# An antibody Fv against a DUF5062 family protein from Aliagarivorans

Target: MKTYKHEAQMLKKALQVGELYAQQRGFAKFPAGTSEKDKVAAIYMLLAEDKQLTPLPKDKQTGPEMRHKLVLWLAKQLPEDHYLLET

Starting Fv: VH: EVQLVESGGGLVQPGGSLRLSCEASEITLSDYFMNWVRQAPGKGLEWVSIILTDGRTYYADSVKGRFTISRDNSKNTMYLQMNSLRAEDTAVYYCARSTDTRDELFWGQGTLVTVSS VL: QSVLTQPPSVSAAPGQKVTISCSGSSSKIAFLLVSWYQQLPGTAPKLLIYDNDKRASGIPDRFSGSKSGTSATLGITGLQTGDEADYYCGTFDFFLVRWVFGGGTKLTVL

The site on this DUF5062 protein joins a helix running through Q9, K13, Q16, V17, L20, Y21 and Q24 to a C-terminal region containing L74, L78, H82 and Y83. Loops contribute the charged K29 and E86. Binder residues are marked HC (heavy chain) or LC (light chain) and numbered sequentially along each chain; unmarked residues belong to the target.

Initially, LC F31 lies along the helix, LC F94 bridges the two regions, and HC F33, HC L52 and HC R56 gather around Y83. Each step mutates the parent, meaning the best design so far. All structures and outcomes here come from computer predictions, not laboratory measurements.

## The Y83 region and the light-chain loops

Step 1, HC R56G + HC T101W + LC F94K, scores far below the parent. In the parent, HC R56 forms a salt bridge with E86, HC T101 makes a backbone hydrogen bond with K12, and LC F94 in CDR-L3 rests against K13, V17, L74 and L78. The variant cannot be placed reliably. Putting a charge in a largely hydrophobic patch and removing a salt bridge are both plausible costs.

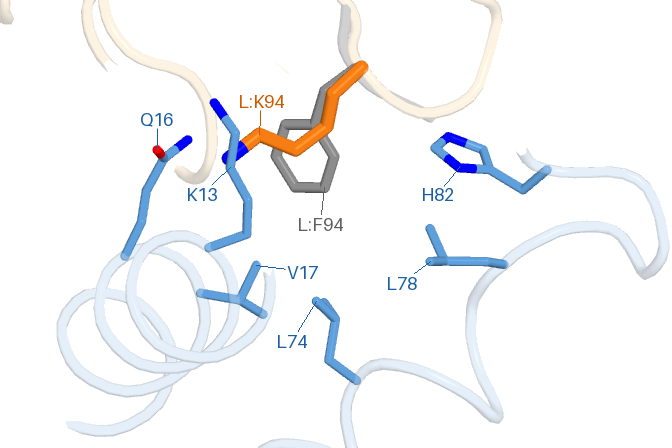
LC F94K is laid onto the parent's pose, with the old side chain gray, the new one orange and target residues, including V17, L74 and L78, blue. Only one of the repeated predictions is pictured each time, with dashes for its possible hydrogen bonds; the text counts only contacts that most of the models share.

In step 2, HC F33Y + LC L32Q gives much lower predicted affinity. HC F33 in CDR-H1 originally leans on Y83, while LC L32 in CDR-L1 only grazes Q16 and L20. No dependable complex emerges, and these modest contacts do not explain so large a drop.

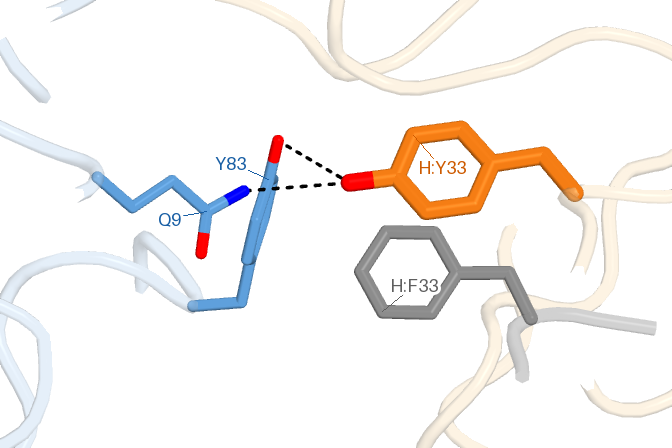
HC F33Y is shown with target Q9 and Y83.

Step 3 makes HC F33I + HC Y58V and scores below the parent. Both aromatic rings touched Y83, HC Y58 only lightly, and neither smaller replacement keeps a consistent contact. HC D100 gains a hydrogen bond to Q9, but LC F31 loses its hold on Q16 and V17. Reduced packing around Y83 may contribute.

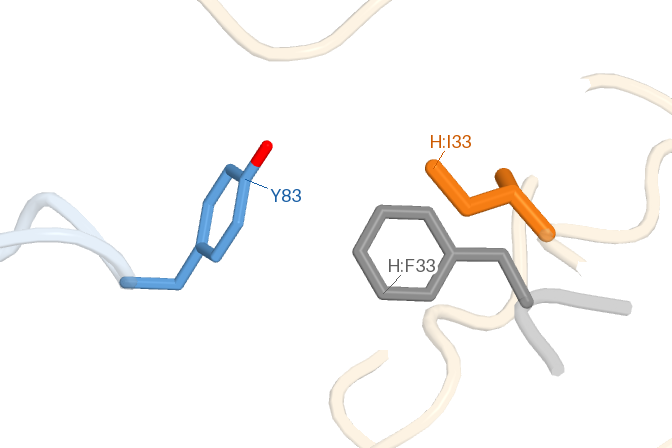
HC F33I appears beside target Y83.

With HC D54P + LC F95V, step 4 scores above the parent. Proline removes a CDR-H2 carboxylate near E86, probably easing repulsion, though it makes no lasting contact itself. In CDR-L3, valine keeps the packing on L78 and adds P79 and a backbone hydrogen bond with H82. LC F31 loses its backbone bond with Q16. Either mutation could supply the gain, and both are carried forward.

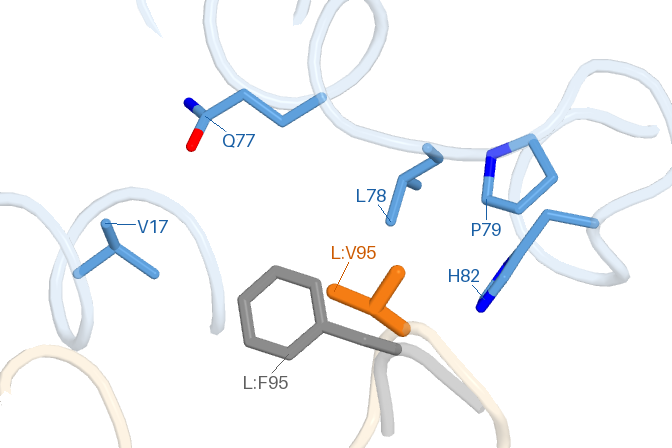
LC F95V is shown with target L78, P79 and H82.

## Around Q16, H82 and CDR-H3

Predicted affinity is lower in step 5, LC A30S + LC L33E. Serine gives up alanine's faint contacts with L20 and Q24, while glutamate stays against Q16 and adds a hydrogen bond to it. The binder shifts, however: LC F31 leaves V17 and Y21, and LC D53 loses its salt bridge with K29. These losses appear to outweigh the new contacts.

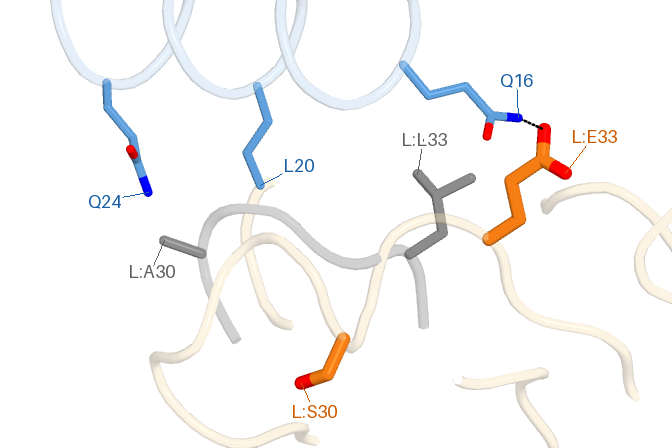
LC L33E and LC A30S appear with target Q16, L20 and Q24.

Step 6, LC L33A + LC V97F, falls far below the parent. LC L33 had covered Q16, and LC V97 had fitted against H82 and Y83. Alanine may leave a gap while phenylalanine crowds its neighbours, but there is no trustworthy model of the variant to confirm either.

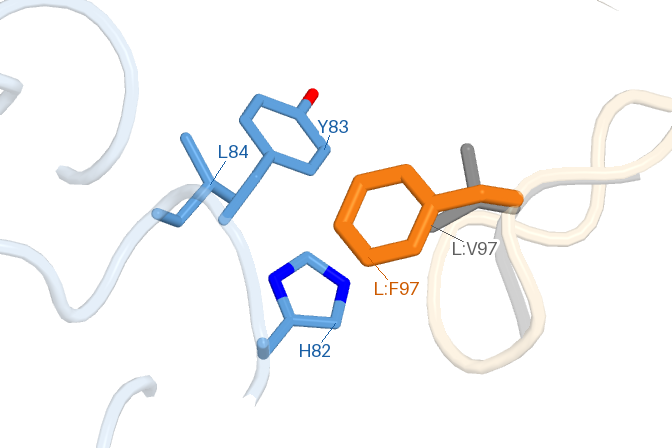
LC V97F is overlaid on the parent's pose near target H82, Y83 and L84.

Step 7 combines HC T101E + LC I29L + LC V95F and scores about level with the parent, which is retained. In CDR-H3, glutamate turns packing against K12 into a salt bridge. The restored phenylalanine meets Q77 in place of L78, P79 and H82, and LC position 29 stays out of regular contact. A gain and a loss may cancel.

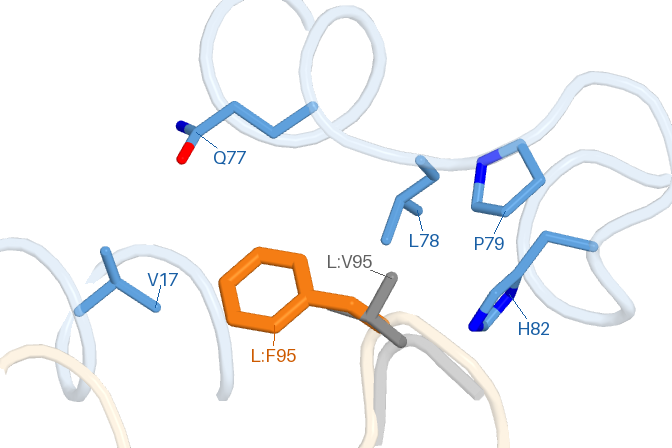
LC V95F is shown with target Q77, L78, P79 and H82.

For HC D100N + LC D53V, step 8, predicted affinity is far lower. The parent's HC D100 hydrogen-bonds to Q9 and makes a backbone bond with K13, while LC D53 in CDR-L2 pairs with K29. The variant's placement is uncertain. Both mutations remove negative charge, which probably suits this lysine-bearing stretch of the target.

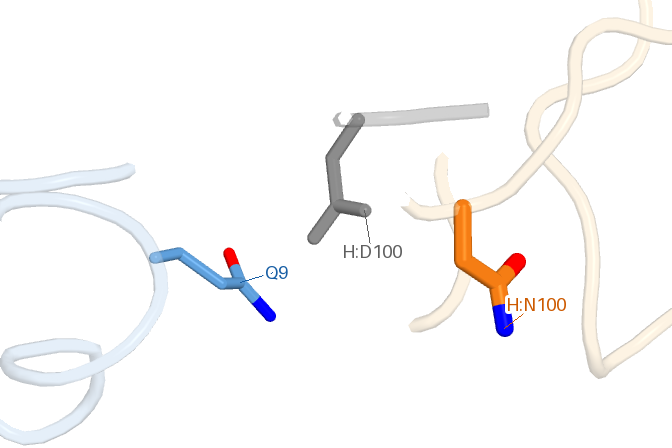
HC D100N is superimposed on the parent's pose beside target Q9.

Step 9 tests LC L33A + LC V95G, which scores far below the parent. The mutations trim side chains that lay against Q16 and against L78 and P79, and no convincing complex results. Glycine may also loosen CDR-L3. LC L33A is shared with step 6, making it a suspect, although neither step isolates it.

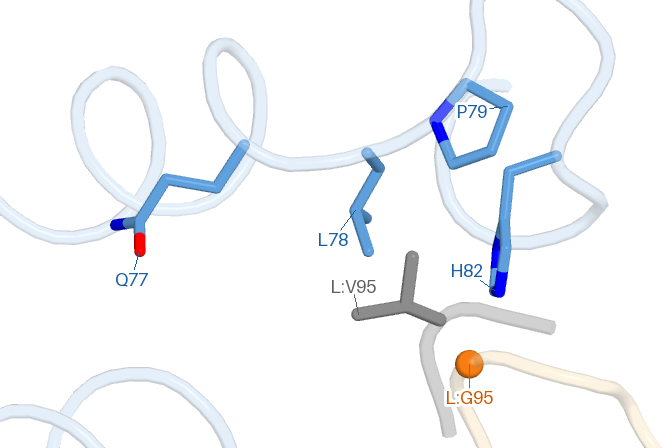
LC V95G appears with target Q77, L78, P79 and H82.

## The hydrophobic patches and their polar edges

In step 10, HC F33R + LC F31Y leaves predicted affinity much lower. In this parent HC F33 merely brushes Y83, whereas LC F31 spreads across V17, L20, Y21 and Q24. The new contacts cannot be assigned. Tyrosine's hydroxyl may be hard to accommodate on that mostly nonpolar surface, and arginine brings a charge close to Y83.

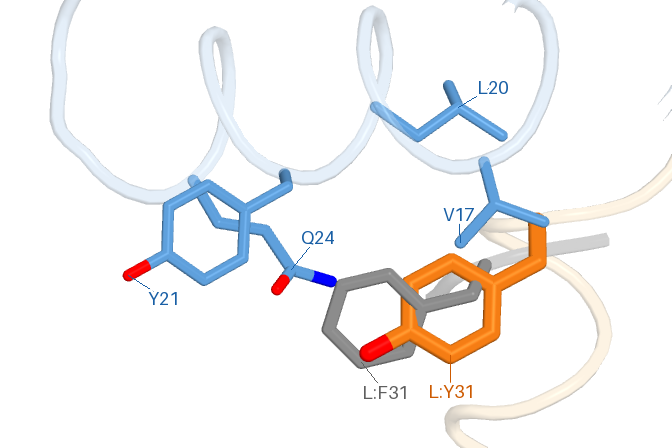
LC F31Y is shown with target V17, L20, Y21 and Q24.

Step 11, HC L52D + LC F31Y, also scores far below the parent. Besides repeating the tyrosine on the helix, it replaces a CDR-H2 leucine lying against Y83 with a short, charged side chain. Again no clear binding mode emerges. Suspicion of LC F31Y grows, but each accompanying mutation could be damaging by itself.

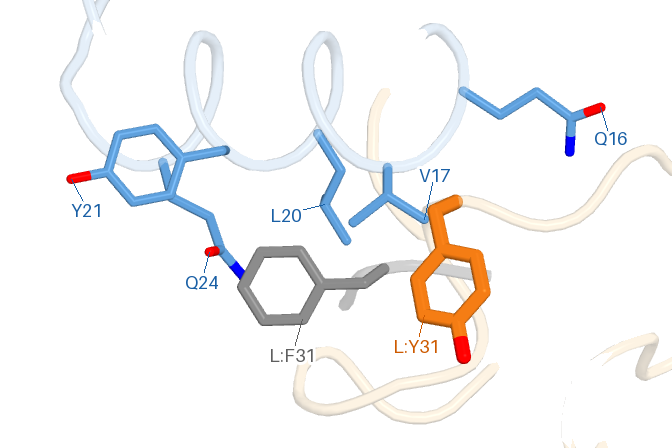
LC F31Y appears among target Q16, V17, L20, Y21 and Q24.

Step 12 introduces HC L52Y + HC R56N + LC F94L, and predicted affinity is far lower. HC L52 and HC R56 had flanked Y83, with the arginine also reaching E86 and the D81 backbone. Asparagine cannot form a salt bridge, tyrosine adds bulk, and leucine may underfill the space between V17, L74 and L78. Without a reliable structure, the blame cannot be divided.

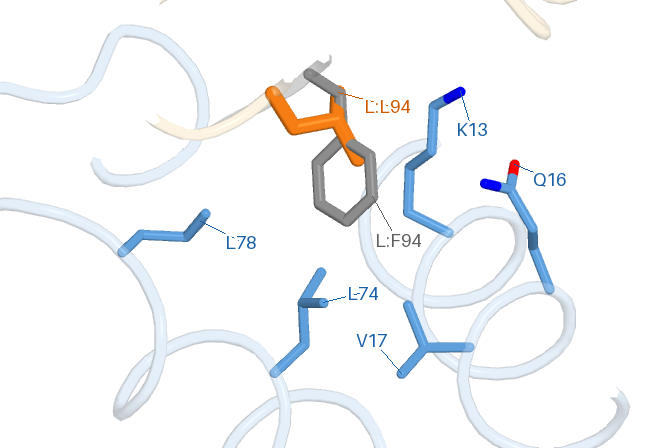
LC F94L is laid onto the parent's pose near target K13, V17, L74 and L78.

LC F31L + LC K54E, step 13, yields higher predicted affinity. Leucine lets go of Q24 but still covers V17, L20 and Y21, so a ring seems unnecessary there. In CDR-L2, a lysine with no regular partner becomes a glutamate that forms a salt bridge with K29. Elsewhere, LC L33 gains L20 and LC V95 loses P79. Charge pairing, hydrophobic fit or both may be responsible, and the variant becomes the parent.

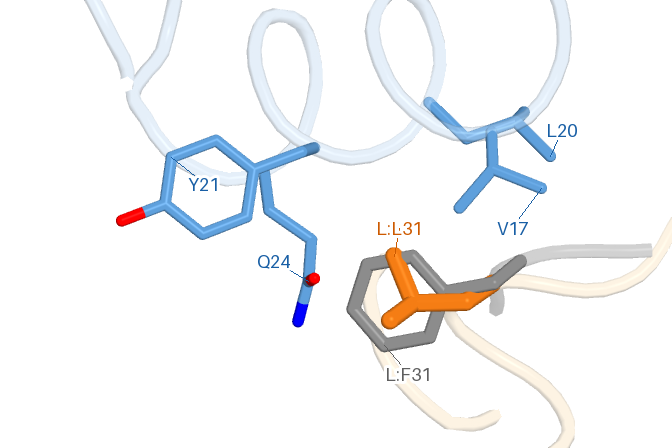
LC F31L is shown with target V17, L20, Y21 and Q24.

Step 14, HC F33Y + HC R102S + HC D103S, scores above this parent, and all three mutations are kept. Where phenylalanine only skimmed Y83, tyrosine hydrogen-bonds to Q9 and Y83, linking the two regions of the site. HC R56 loses its bond to the D81 backbone. The two CDR-H3 positions have no persistent contact before or after, though they may influence loop shape. HC F33Y also appeared in step 2, so that drop probably reflects LC L32Q or the different surrounding sequence.

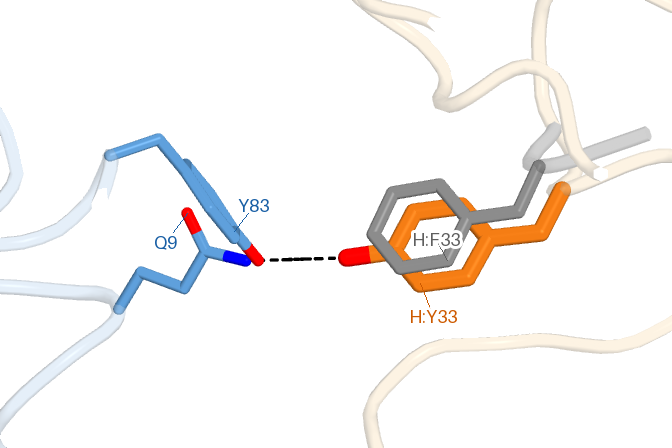
HC F33Y appears with target Q9 and Y83.

In step 15, HC D100T + LC L33F scores far below the parent. Threonine loses aspartate's hydrogen bonds with Q9 and K13, retaining only a glancing contact with the lysine. Phenylalanine meets Q16 and L20, as leucine did. The lost polar bonds offer the more visible explanation, although the larger ring may also carry a cost.

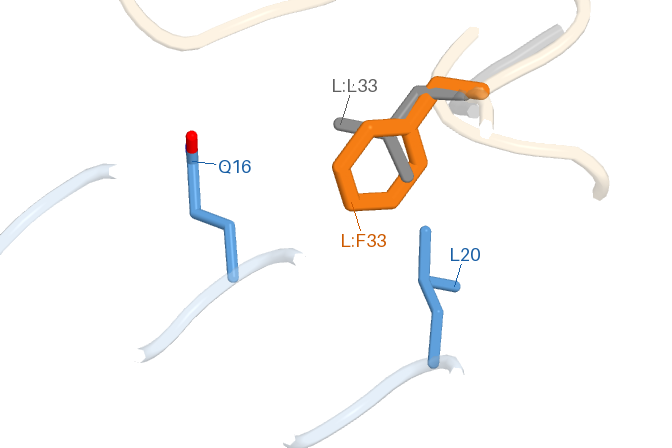
LC L33F is shown with target Q16 and L20.

Step 16 makes HC Y58R + LC L31F + LC F94V, with much lower predicted affinity. HC Y58 had only slight contact with Y83, and phenylalanine at LC position 31 was tolerated on the helix in earlier parents. The variant has no well-defined placement, but a likely problem is that valine cannot span K13, V17, L74 and L78 as LC F94 does.

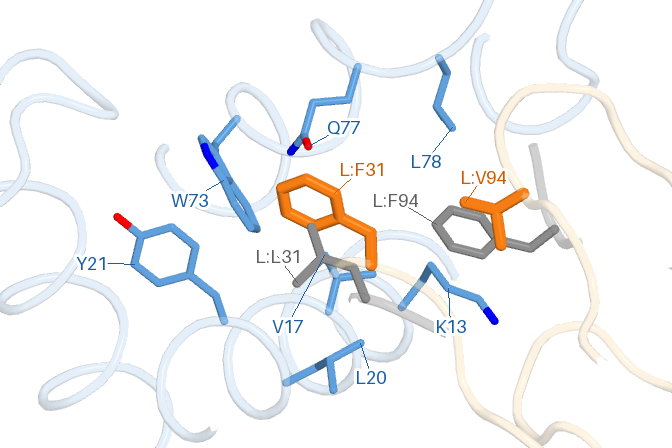
LC F94V and LC L31F appear with target K13, V17, L20, Y21 and L78.

## The whole interface

The best design is the product of step 14, and it scores far above the starting Fv. It carries HC F33Y + HC D54P + HC R102S + HC D103S + LC F31L + LC K54E + LC F95V, and its interface is predicted with confidence.

Final Fv: VH: EVQLVESGGGLVQPGGSLRLSCEASEITLSDYYMNWVRQAPGKGLEWVSIILTPGRTYYADSVKGRFTISRDNSKNTMYLQMNSLRAEDTAVYYCARSTDTSSELFWGQGTLVTVSS VL: QSVLTQPPSVSAAPGQKVTISCSGSSSKIALLLVSWYQQLPGTAPKLLIYDNDERASGIPDRFSGSKSGTSATLGITGLQTGDEADYYCGTFDFVLVRWVFGGGTKLTVL

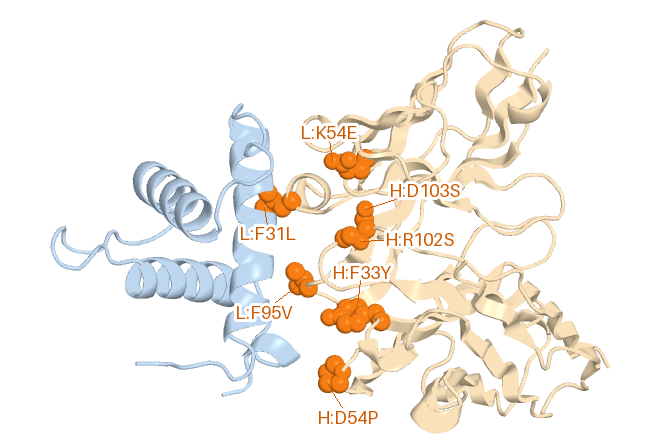
The final complex shows the target in pale blue, the binder in pale orange and the side chains changed from the start as orange spheres.

Because mutations always come in groups, preferences at single positions are inferences. The predictions favor a hydrophobic core supplied by the light chain: phenylalanine at LC 94 between V17, L74 and L78, leucines at LC 31 and LC 33 along the helix, and compact valines at LC 95 and LC 97 near H82. Around Y83, they favor nonpolar packing from HC L52 and a hydrogen-bonding tyrosine at HC 33 that also reaches Q9.

At the edges, they favor complementary polar groups: aspartate at HC 100 for Q9 and K13, arginine at HC 56 for E86, and acidic residues at LC 53 and LC 54 for K29. They argue against shrinking or charging LC F94, tyrosine at LC 31, alanine at LC 33, a bulky ring at LC 97 and an acid beside E86. A new hydrogen bond or salt bridge appears most useful when the existing hydrophobic packing survives.